Student: The target is the Activator of Hsp90 ATPase homologue 1/2-like C-terminal domain-containing protein from Tsukamurella.

Target sequence: MTETAQTVTVFADVPPSVLFEALTRPAVHAAADGSGMLRGVSADSPETITGVGQTFGMEMTDEQGRPYSVDNHVVAFEPGARIAWLPAGRGKPPVGVEWSWEFIPEGDGTLVAVTCDWSRVTNEAYLARFTLPRVSADQVRATVDAVIATTRR

Starting minibinder sequence: SEESRQRALAYVRDRLPDEYANVRAYARRKGMTQEEFEQMLENMLSEFMDDQGMSEEELQRRMDQ

In silico complex, binder last:
């Protein structure tokens, strides 16, 4: 059975609404990146994500250091609870990868669950080109820790 | 075209060795024929060129370097 999704879970001593609000800001995504793939926010990206159907852009570096651009299509936006998006190469439809951040109340804090799901990808050239997942569990955990840090300033 | 396919194969083999290795391993796991493997490399290169904003002319220039 081939793995088609990866979930990383991190406890945060920060309320769910605070973490969710941090994730609505594309600048936080770029600043808190633990993958080494995000170079910055695209010029046309919104300052704040407000709902499903929005797109927020990122300038990326691939695994070999080559630049490319991504438009992230927001597909879930549940204030205080969940935000999810489908990355797409600039000017192309989403390949089918989904990123999902869930914020589950746990005591006075949050159990943060981050899932990268590639089960819906049908583009075989994409599946053949990359070792999936492209972002390791350790890199996702580093990202979550960095997001938490932005909220404790 | 055959010329286009041969150019794609040469480029990926020589300039994208990590991607070449990944596609080869994938093709072996799927039991692909040589023709299917070569088509996959051409498809992959096309997507890579889109990612990089690279035209066929630019590809040829890089091959000549």
């Amino acid at each position: 059975m081939t793995e088609t999704a990866q979930t990383v879970t991190v406890f945060a001593d920060v309320p769910p609404s605070v973490l969710f609000e941090a994730l609505t800001r594309p600048a936080v995504h770029a600043a808190a990146d633990g993958s080494g793939m995000l170079r910055g926010v695209s010029a046309d990206s919104p300052e704040t994500i407000t709902g499903v159907g929005q797109t927020f852009g990122m300038e990326m570096t691939d695994e070999q250091g080559r630049p490319y651009s991504v438009d992230n299509h927001v597909v879930a936006f549940e204030p205080g609870a969940r935000i999810a998006w489908l990355p797409a190469g600039r000017g192309k439809p989403p390949v089918g990868v989904e990123w999902s951040w869930e914020f589950i109340p746990e005591g006075d804090g949050t159990l943060v669950a981050v899932t990268c799901d590639w089960s819906r990808v049908t583009n075989e050239a994409y599946l053949a080109r990359f070792t999936l997942p492209r972002v390791s569990a350790d890199q996702v955990r580093a990202t979550v820790d960095a997001v938490i840090a932005t909220t404790r300033r | 075209s055959e010329e286009s396919r041969q150019r794609a194969l040469a480029y990926v083999r020589d300039r994208l060795p990590d991607e070449y290795a990944n596609v080869r391993a994938y093709a072996r796991r799927k039991g692909m024929t040589q023709e299917e493997f070569e088509q996959m490399l051409e498809n992959m290169l096309s997507e890579f060129m889109d990612d990089q904003g690279m035209s066929e002319e630019e590809l040829q220039r890089r091959m000549d370097q």

All structures and changes in binding here come from prediction, not measurement.

What happens with glutamine in place of the binder's Glu19?

Tutor: Glu19, on helix 2, forms a salt bridge with the target's Arg66 and lies near the like charge of its Asp62. Predicted binding is greatly reduced, and the variant cannot be placed reliably on the target. Glutamine has a similar size but no charge, so the attraction to Arg66 probably outweighs any repulsion from Asp62.

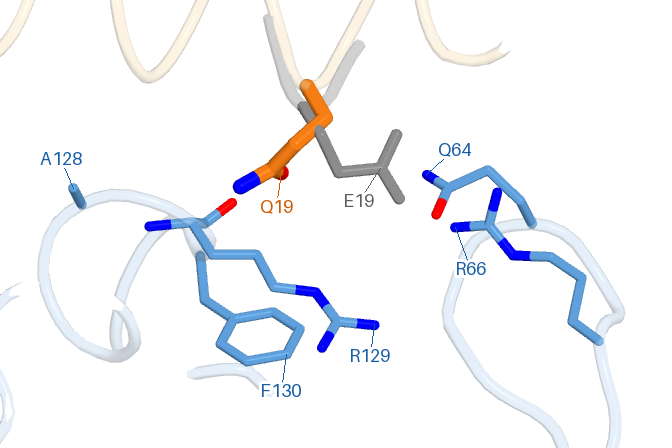
Glutamine (orange) in place of the binder's Glu19 (gray), with target residues in blue, including Gln64, Arg66 and Arg129. Dashes in these pictures mark polar contacts in a single prediction; the discussion ignores those that don't recur across predictions.

Student: And aspartate in place of Glu19?

Tutor: This keeps the charge that pairs with the target's Arg66. It too brings a large predicted loss, with no dependable model of the complex. Aspartate is one carbon shorter, which suggests that the position needs reach as well as charge.

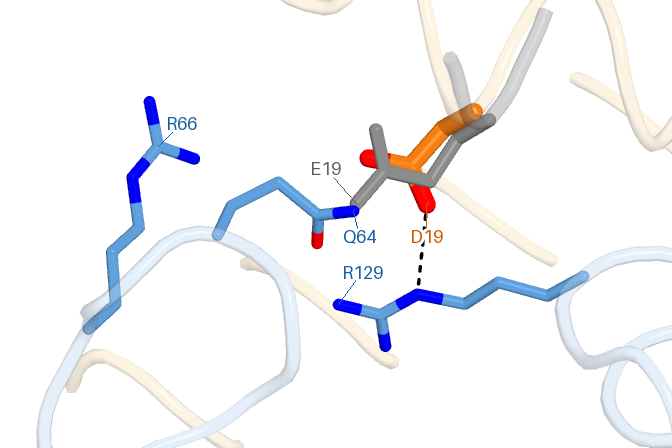
Aspartate in place of Glu19, with the target's Gln64, Arg66 and Arg129.

Student: What about glutamate in place of the binder's Phe48?

Tutor: Phe48, on helix 3, rests against the target's Arg66 and Arg129. The edit is predicted to diminish binding sharply, leaving the bound arrangement uncertain. An acid might seem a natural partner for arginines, but their flat ends and hydrocarbon stems also pack well against a ring, and that packing is probably what matters here.

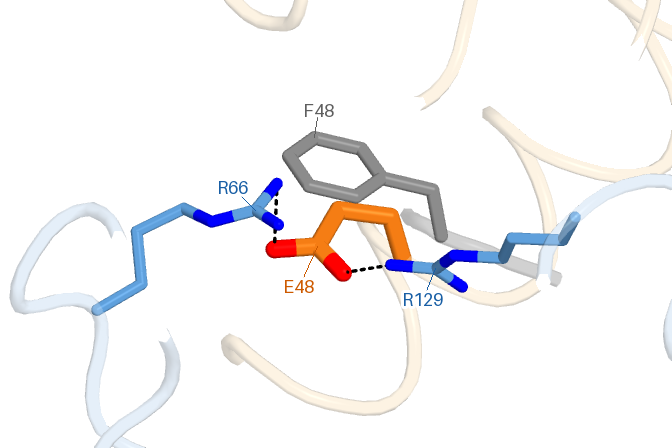
Glutamate in place of Phe48, with the target's Arg66 and Arg129.

Student: How does the binder fare with glutamate in place of Tyr26?

Tutor: From helix 2, Tyr26 hydrogen-bonds to the target's Glu124 and lies along its helix at Glu124, Leu127 and Ala128. The predicted loss is large, and no trustworthy complex emerges. Glutamate likely gives up the ring's packing while setting a negative charge beside Glu124.

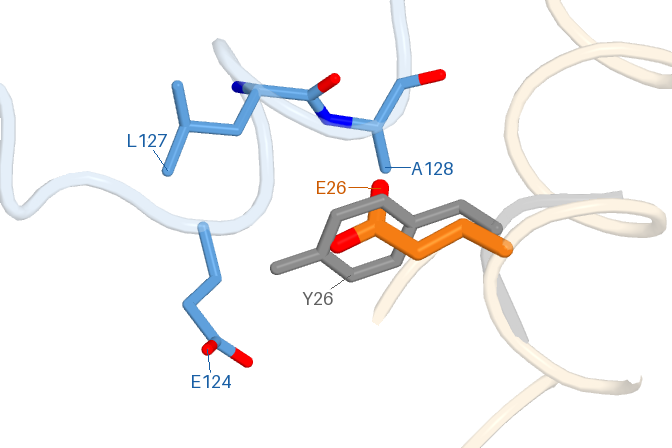
Glutamate in place of Tyr26, with the target's Glu124, Leu127 and Ala128.

Student: And tryptophan in place of Leu16?

Tutor: Leu16 sits in a binder loop and only grazes the target's Arg66. Predicted binding is much reduced, with no clear placement on the target. So faint a contact hardly explains this, though the bulky ring might crowd the loop or the nearby salt bridge.

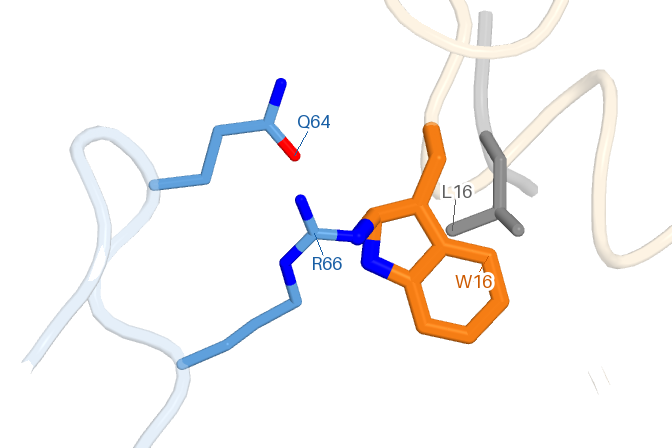
Tryptophan in place of Leu16, with the target's Gln64 and Arg66.

Student: What does leucine in place of Asp18 do?

Tutor: Asp18, on the binder's helix 2, makes only marginal contact with the target's Gln64. The edit is predicted to diminish binding, so the starting design remains the incumbent, the best so far. Leucine does pack against Gln64, so the contacts alone don't account for the loss. Its shape may suit the site poorly.

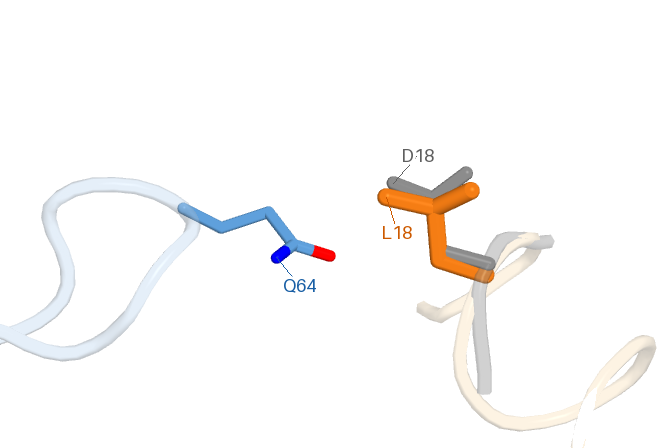
Leucine in place of Asp18, with the target's Gln64.

Student: What about methionine in place of the binder's Tyr26?

Tutor: That tyrosine covers the target's Glu124, Leu127 and Ala128 and hydrogen-bonds to Glu124. A large predicted loss follows, and the binder's position becomes uncertain. A flexible hydrophobic chain apparently cannot replace the ring and its hydroxyl, although this does not tell us which matters more.

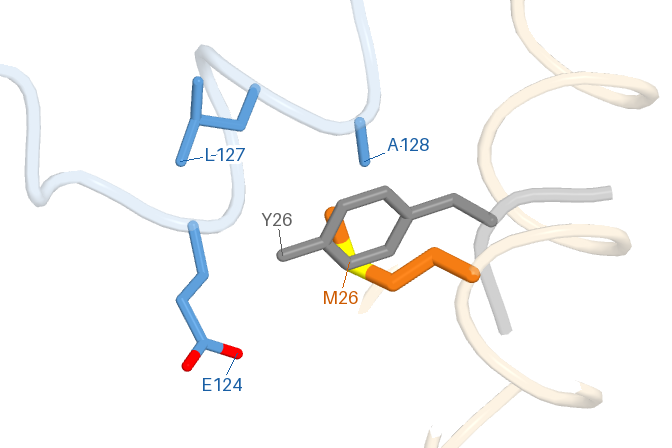
Methionine in place of Tyr26, with the target's Glu124, Leu127 and Ala128.

Student: And valine in place of the binder's Asp18?

Tutor: Again the edit replaces an aspartate that just brushes the target's Gln64. Predicted binding is improved, and this variant becomes the incumbent. Valine packs against Gln64, but so does leucine, so hydrophobic contact is not the whole explanation. The more compact valine may simply fit better.

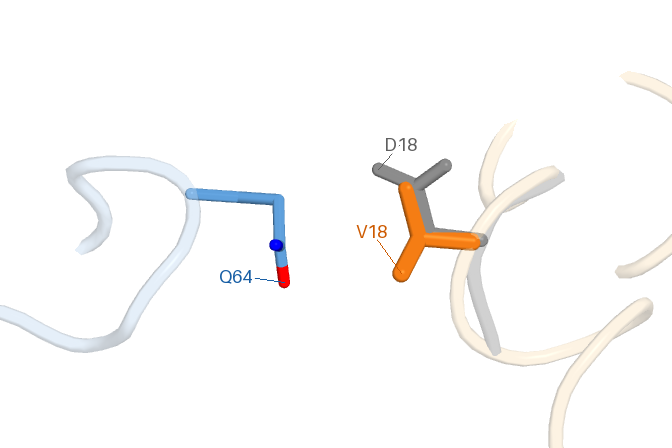
Valine in place of Asp18, with the target's Gln64.

Student: With Val18 carried forward, what about tryptophan in place of Asp51?

Tutor: Asp51, on the binder's helix 3, forms salt bridges with the target's Lys92 and Arg129. Predicted binding is severely reduced, and the model settles on no reliable complex. A big neutral ring cannot pair with those positive charges and may also crowd them.

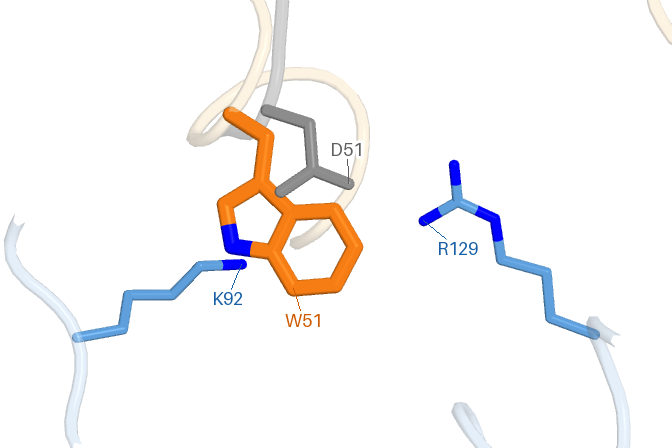
Tryptophan in place of Asp51, with the target's Lys92 and Arg129.

Student: How about asparagine in place of Glu47?

Tutor: Glu47 reaches from the binder's helix 3 to hydrogen-bond with Asn123 in a target loop. The result is a large predicted loss, with the docking left in doubt. Asparagine can form hydrogen bonds, but it is shorter, uncharged and less favorable in a helix, any of which could contribute.

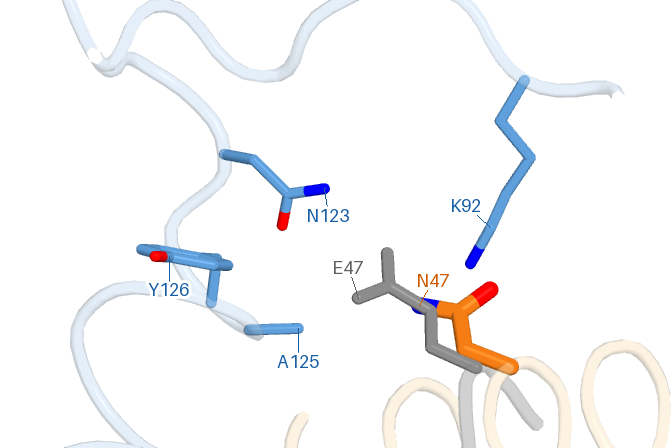
Asparagine in place of Glu47, with the target's Lys92, Asn123, Ala125 and Tyr126.

Student: What happens with valine in place of Met40?

Tutor: Met40, also on the binder's helix 3, lies against the target's Glu124, Ala125 and Ala128. The edit is predicted to boost binding, so Val40 joins Val18 in the incumbent. Valine keeps only the contact with Glu124, while the binder's Glu19 gains packing against the target's Arg129. Perhaps the smaller side chain lets the target helix settle more comfortably.

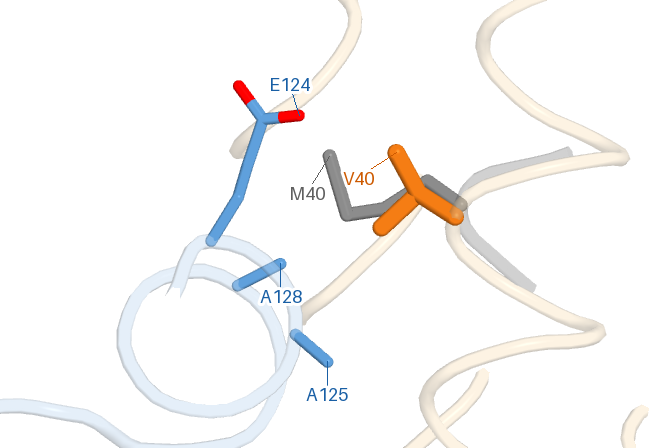
Valine in place of Met40, with the target's Glu124, Ala125 and Ala128.

Student: On this incumbent, what does methionine in place of Tyr26 do?

Tutor: The binder's tyrosine still hydrogen-bonds to the target's Glu124 and contacts its Leu127 and Ala128. Once more predicted binding is greatly reduced, without a credible bound structure. The valines do not seem to relieve the need for tyrosine.

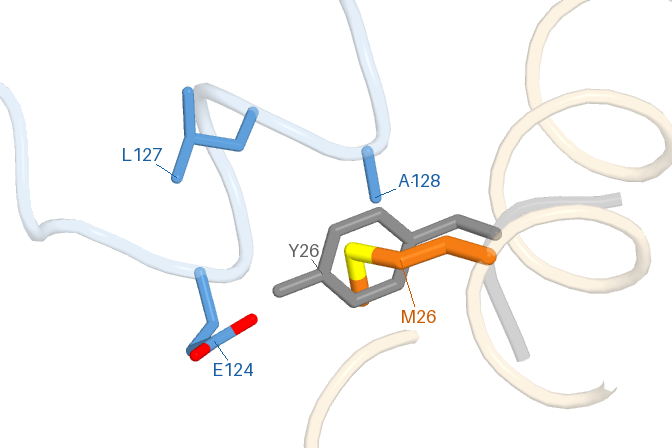
Methionine in place of Tyr26, shown beside the target's Glu124, Leu127 and Ala128.

Student: And methionine in place of Gln52?

Tutor: Gln52, on the binder's helix 3, hydrogen-bonds to the backbone of the target's Pro67. Predicted binding is essentially unchanged, so the incumbent keeps glutamine. Methionine trades the hydrogen bond for packing against the target's Arg66, and the binder's Glu19 loses its packing with the target's Arg129. These changes may roughly cancel.

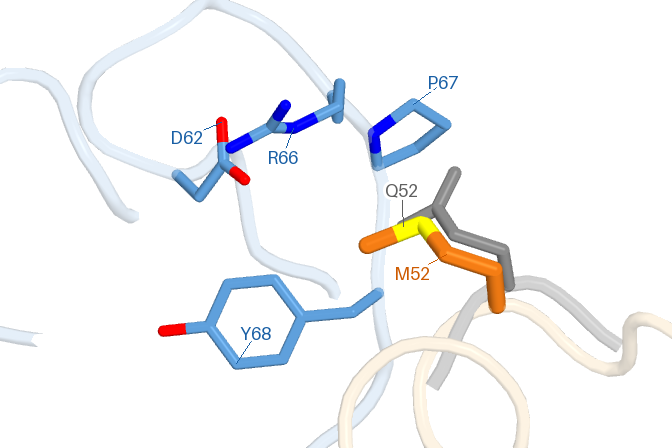
Methionine in place of Gln52, with the target's Asp62, Arg66, Pro67 and Tyr68.

Student: What about glutamine in place of the binder's Phe48?

Tutor: This removes the ring that meets the target's Arg66 and Arg129. It is predicted to diminish binding greatly, and the complex is too uncertain to read contacts from. Since neutral glutamine and charged glutamate both fare badly, the missing ring is the likely common cause.

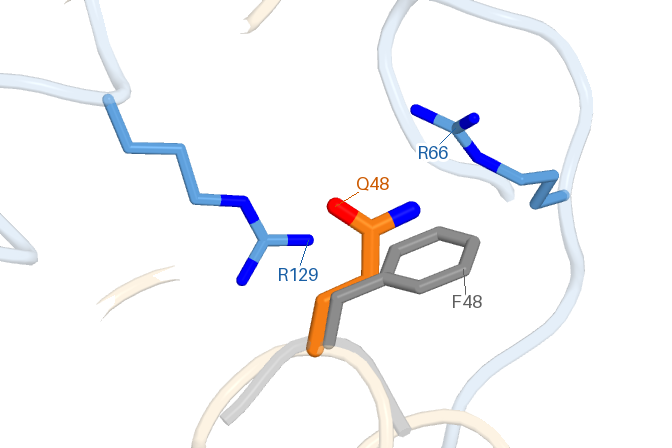
Glutamine in place of Phe48, with the target's Arg66 and Arg129.

Student: How does tyrosine in place of the binder's Glu47 fare?

Tutor: The glutamate is the hydrogen-bond partner of the target's Asn123. Replacing it gives a large predicted loss and no convincing placement. Tyrosine is long enough, but its rigid, neutral ring probably cannot reproduce the carboxylate's interaction.

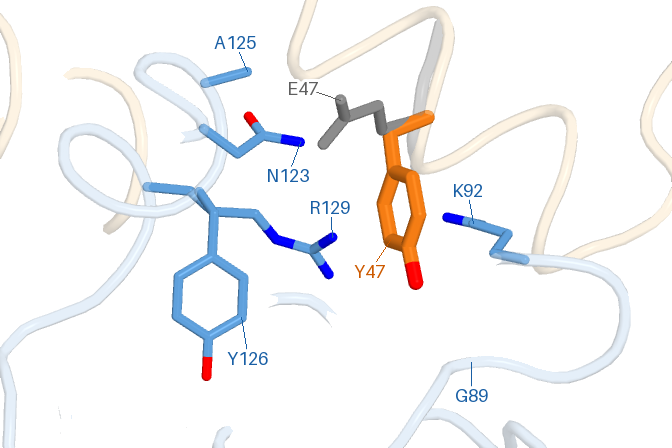
Tyrosine in place of Glu47, with target residues including Lys92, Asn123, Tyr126 and Arg129.

Student: And threonine in place of Glu47?

Tutor: The same bond to the target's Asn123 is involved. Predicted binding is reduced, though less drastically, and Glu47 stays. Threonine loses that bond and only skims the target's Lys92, Ala125 and Arg129, while the binder's Glu19 no longer packs against Arg129. Taken together, the replacements suggest that glutamate's combination of reach and charge suits this spot.

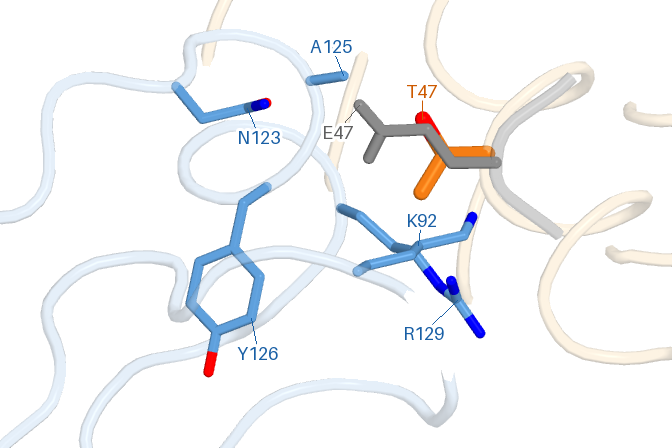
Threonine in place of Glu47, with target residues including Lys92, Asn123, Ala125 and Arg129.

Student: What does leucine in place of Glu42 do?

Tutor: Glu42 is on the binder's helix 3 and has no lasting contact with the target. There is a predicted gain, and Leu42 enters the incumbent. Leucine makes no lasting contact either, but the binder's Met32 now meets the target's Glu124, and the binder's Gln52 meets the target's Arg66. The effect is presumably indirect, perhaps through leucine steadying the helix, and the new contacts need not be its cause.

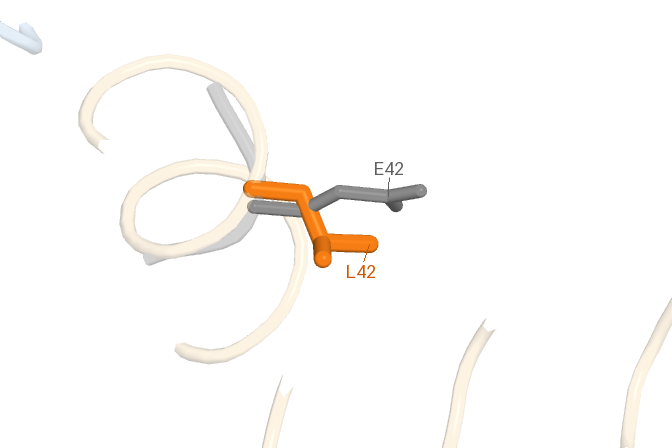
Leucine in place of Glu42, with no target residue near enough to be drawn.

Student: And methionine in place of Leu16?

Tutor: This binder loop residue is in light contact with the target's Arg66. The edit leaves predicted binding about the same, so Leu16 stays. Methionine touches Arg66 just as lightly. The packing just gained by the binder's Met32 and Gln52 disappears, as does the salt bridge from its Asp51 to the target's Arg129, which suggests that those particular contacts are not decisive.

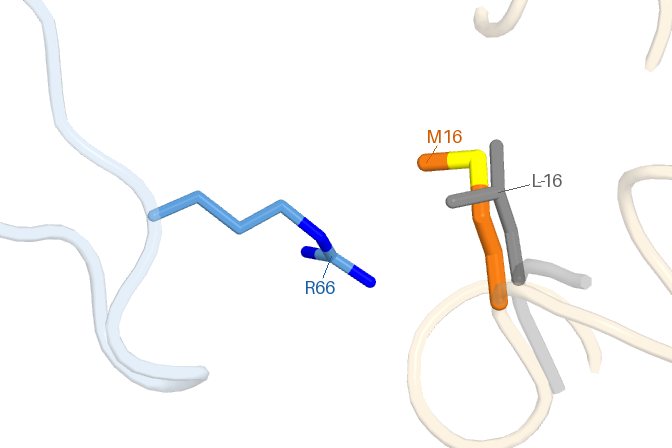
Methionine in place of Leu16, with the target's Arg66.

Student: Which design is best overall?

Tutor: It is the variant with valine in place of Asp18, valine in place of Met40 and leucine in place of Glu42. Its predicted binding is greatly improved over the start, and its interface is modelled with confidence.

Final sequence: SEESRQRALAYVRDRLPVEYANVRAYARRKGMTQEEFEQVLLNMLSEFMDDQGMSEEELQRRMDQ

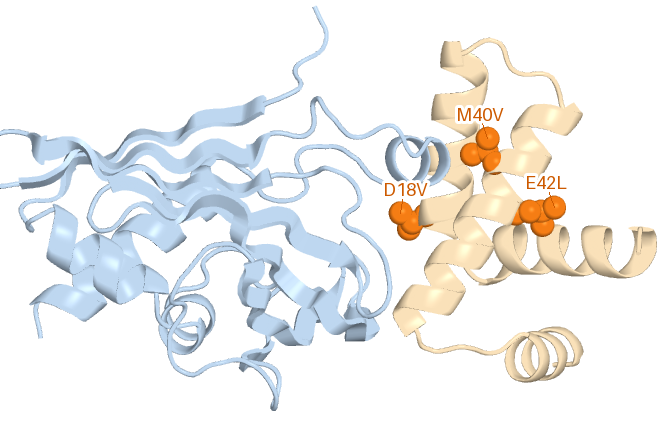
The whole final complex, with the target pale blue, the binder pale orange and the side chains that differ from the start as orange spheres.

Student: So what does this target want from a binder?

Tutor: The predictions favor aromatic rings and well-placed acids. The binder's Tyr26 lies along the target helix and hydrogen-bonds to Glu124 there, while its Phe48 packs against the target's Arg66 and Arg129. Among the binder's acids, Glu19 pairs with the target's Arg66, Glu47 hydrogen-bonds to the target's Asn123, and Asp51 faces the target's Lys92 and Arg129.

Around that core, the predictions favor compact valines at binder positions 18 and 40, against the target's Gln64 and Glu124 respectively, and leucine at 42, away from direct contact. Methionine is tolerated at 16 and 52 without a predicted gain. The edits to avoid, by these predictions, are shortening or neutralizing Glu19, trading either ring for a flexible chain, replacing the acid at 47 or 51 with a neutral residue, and putting tryptophan at 16 or leucine at 18.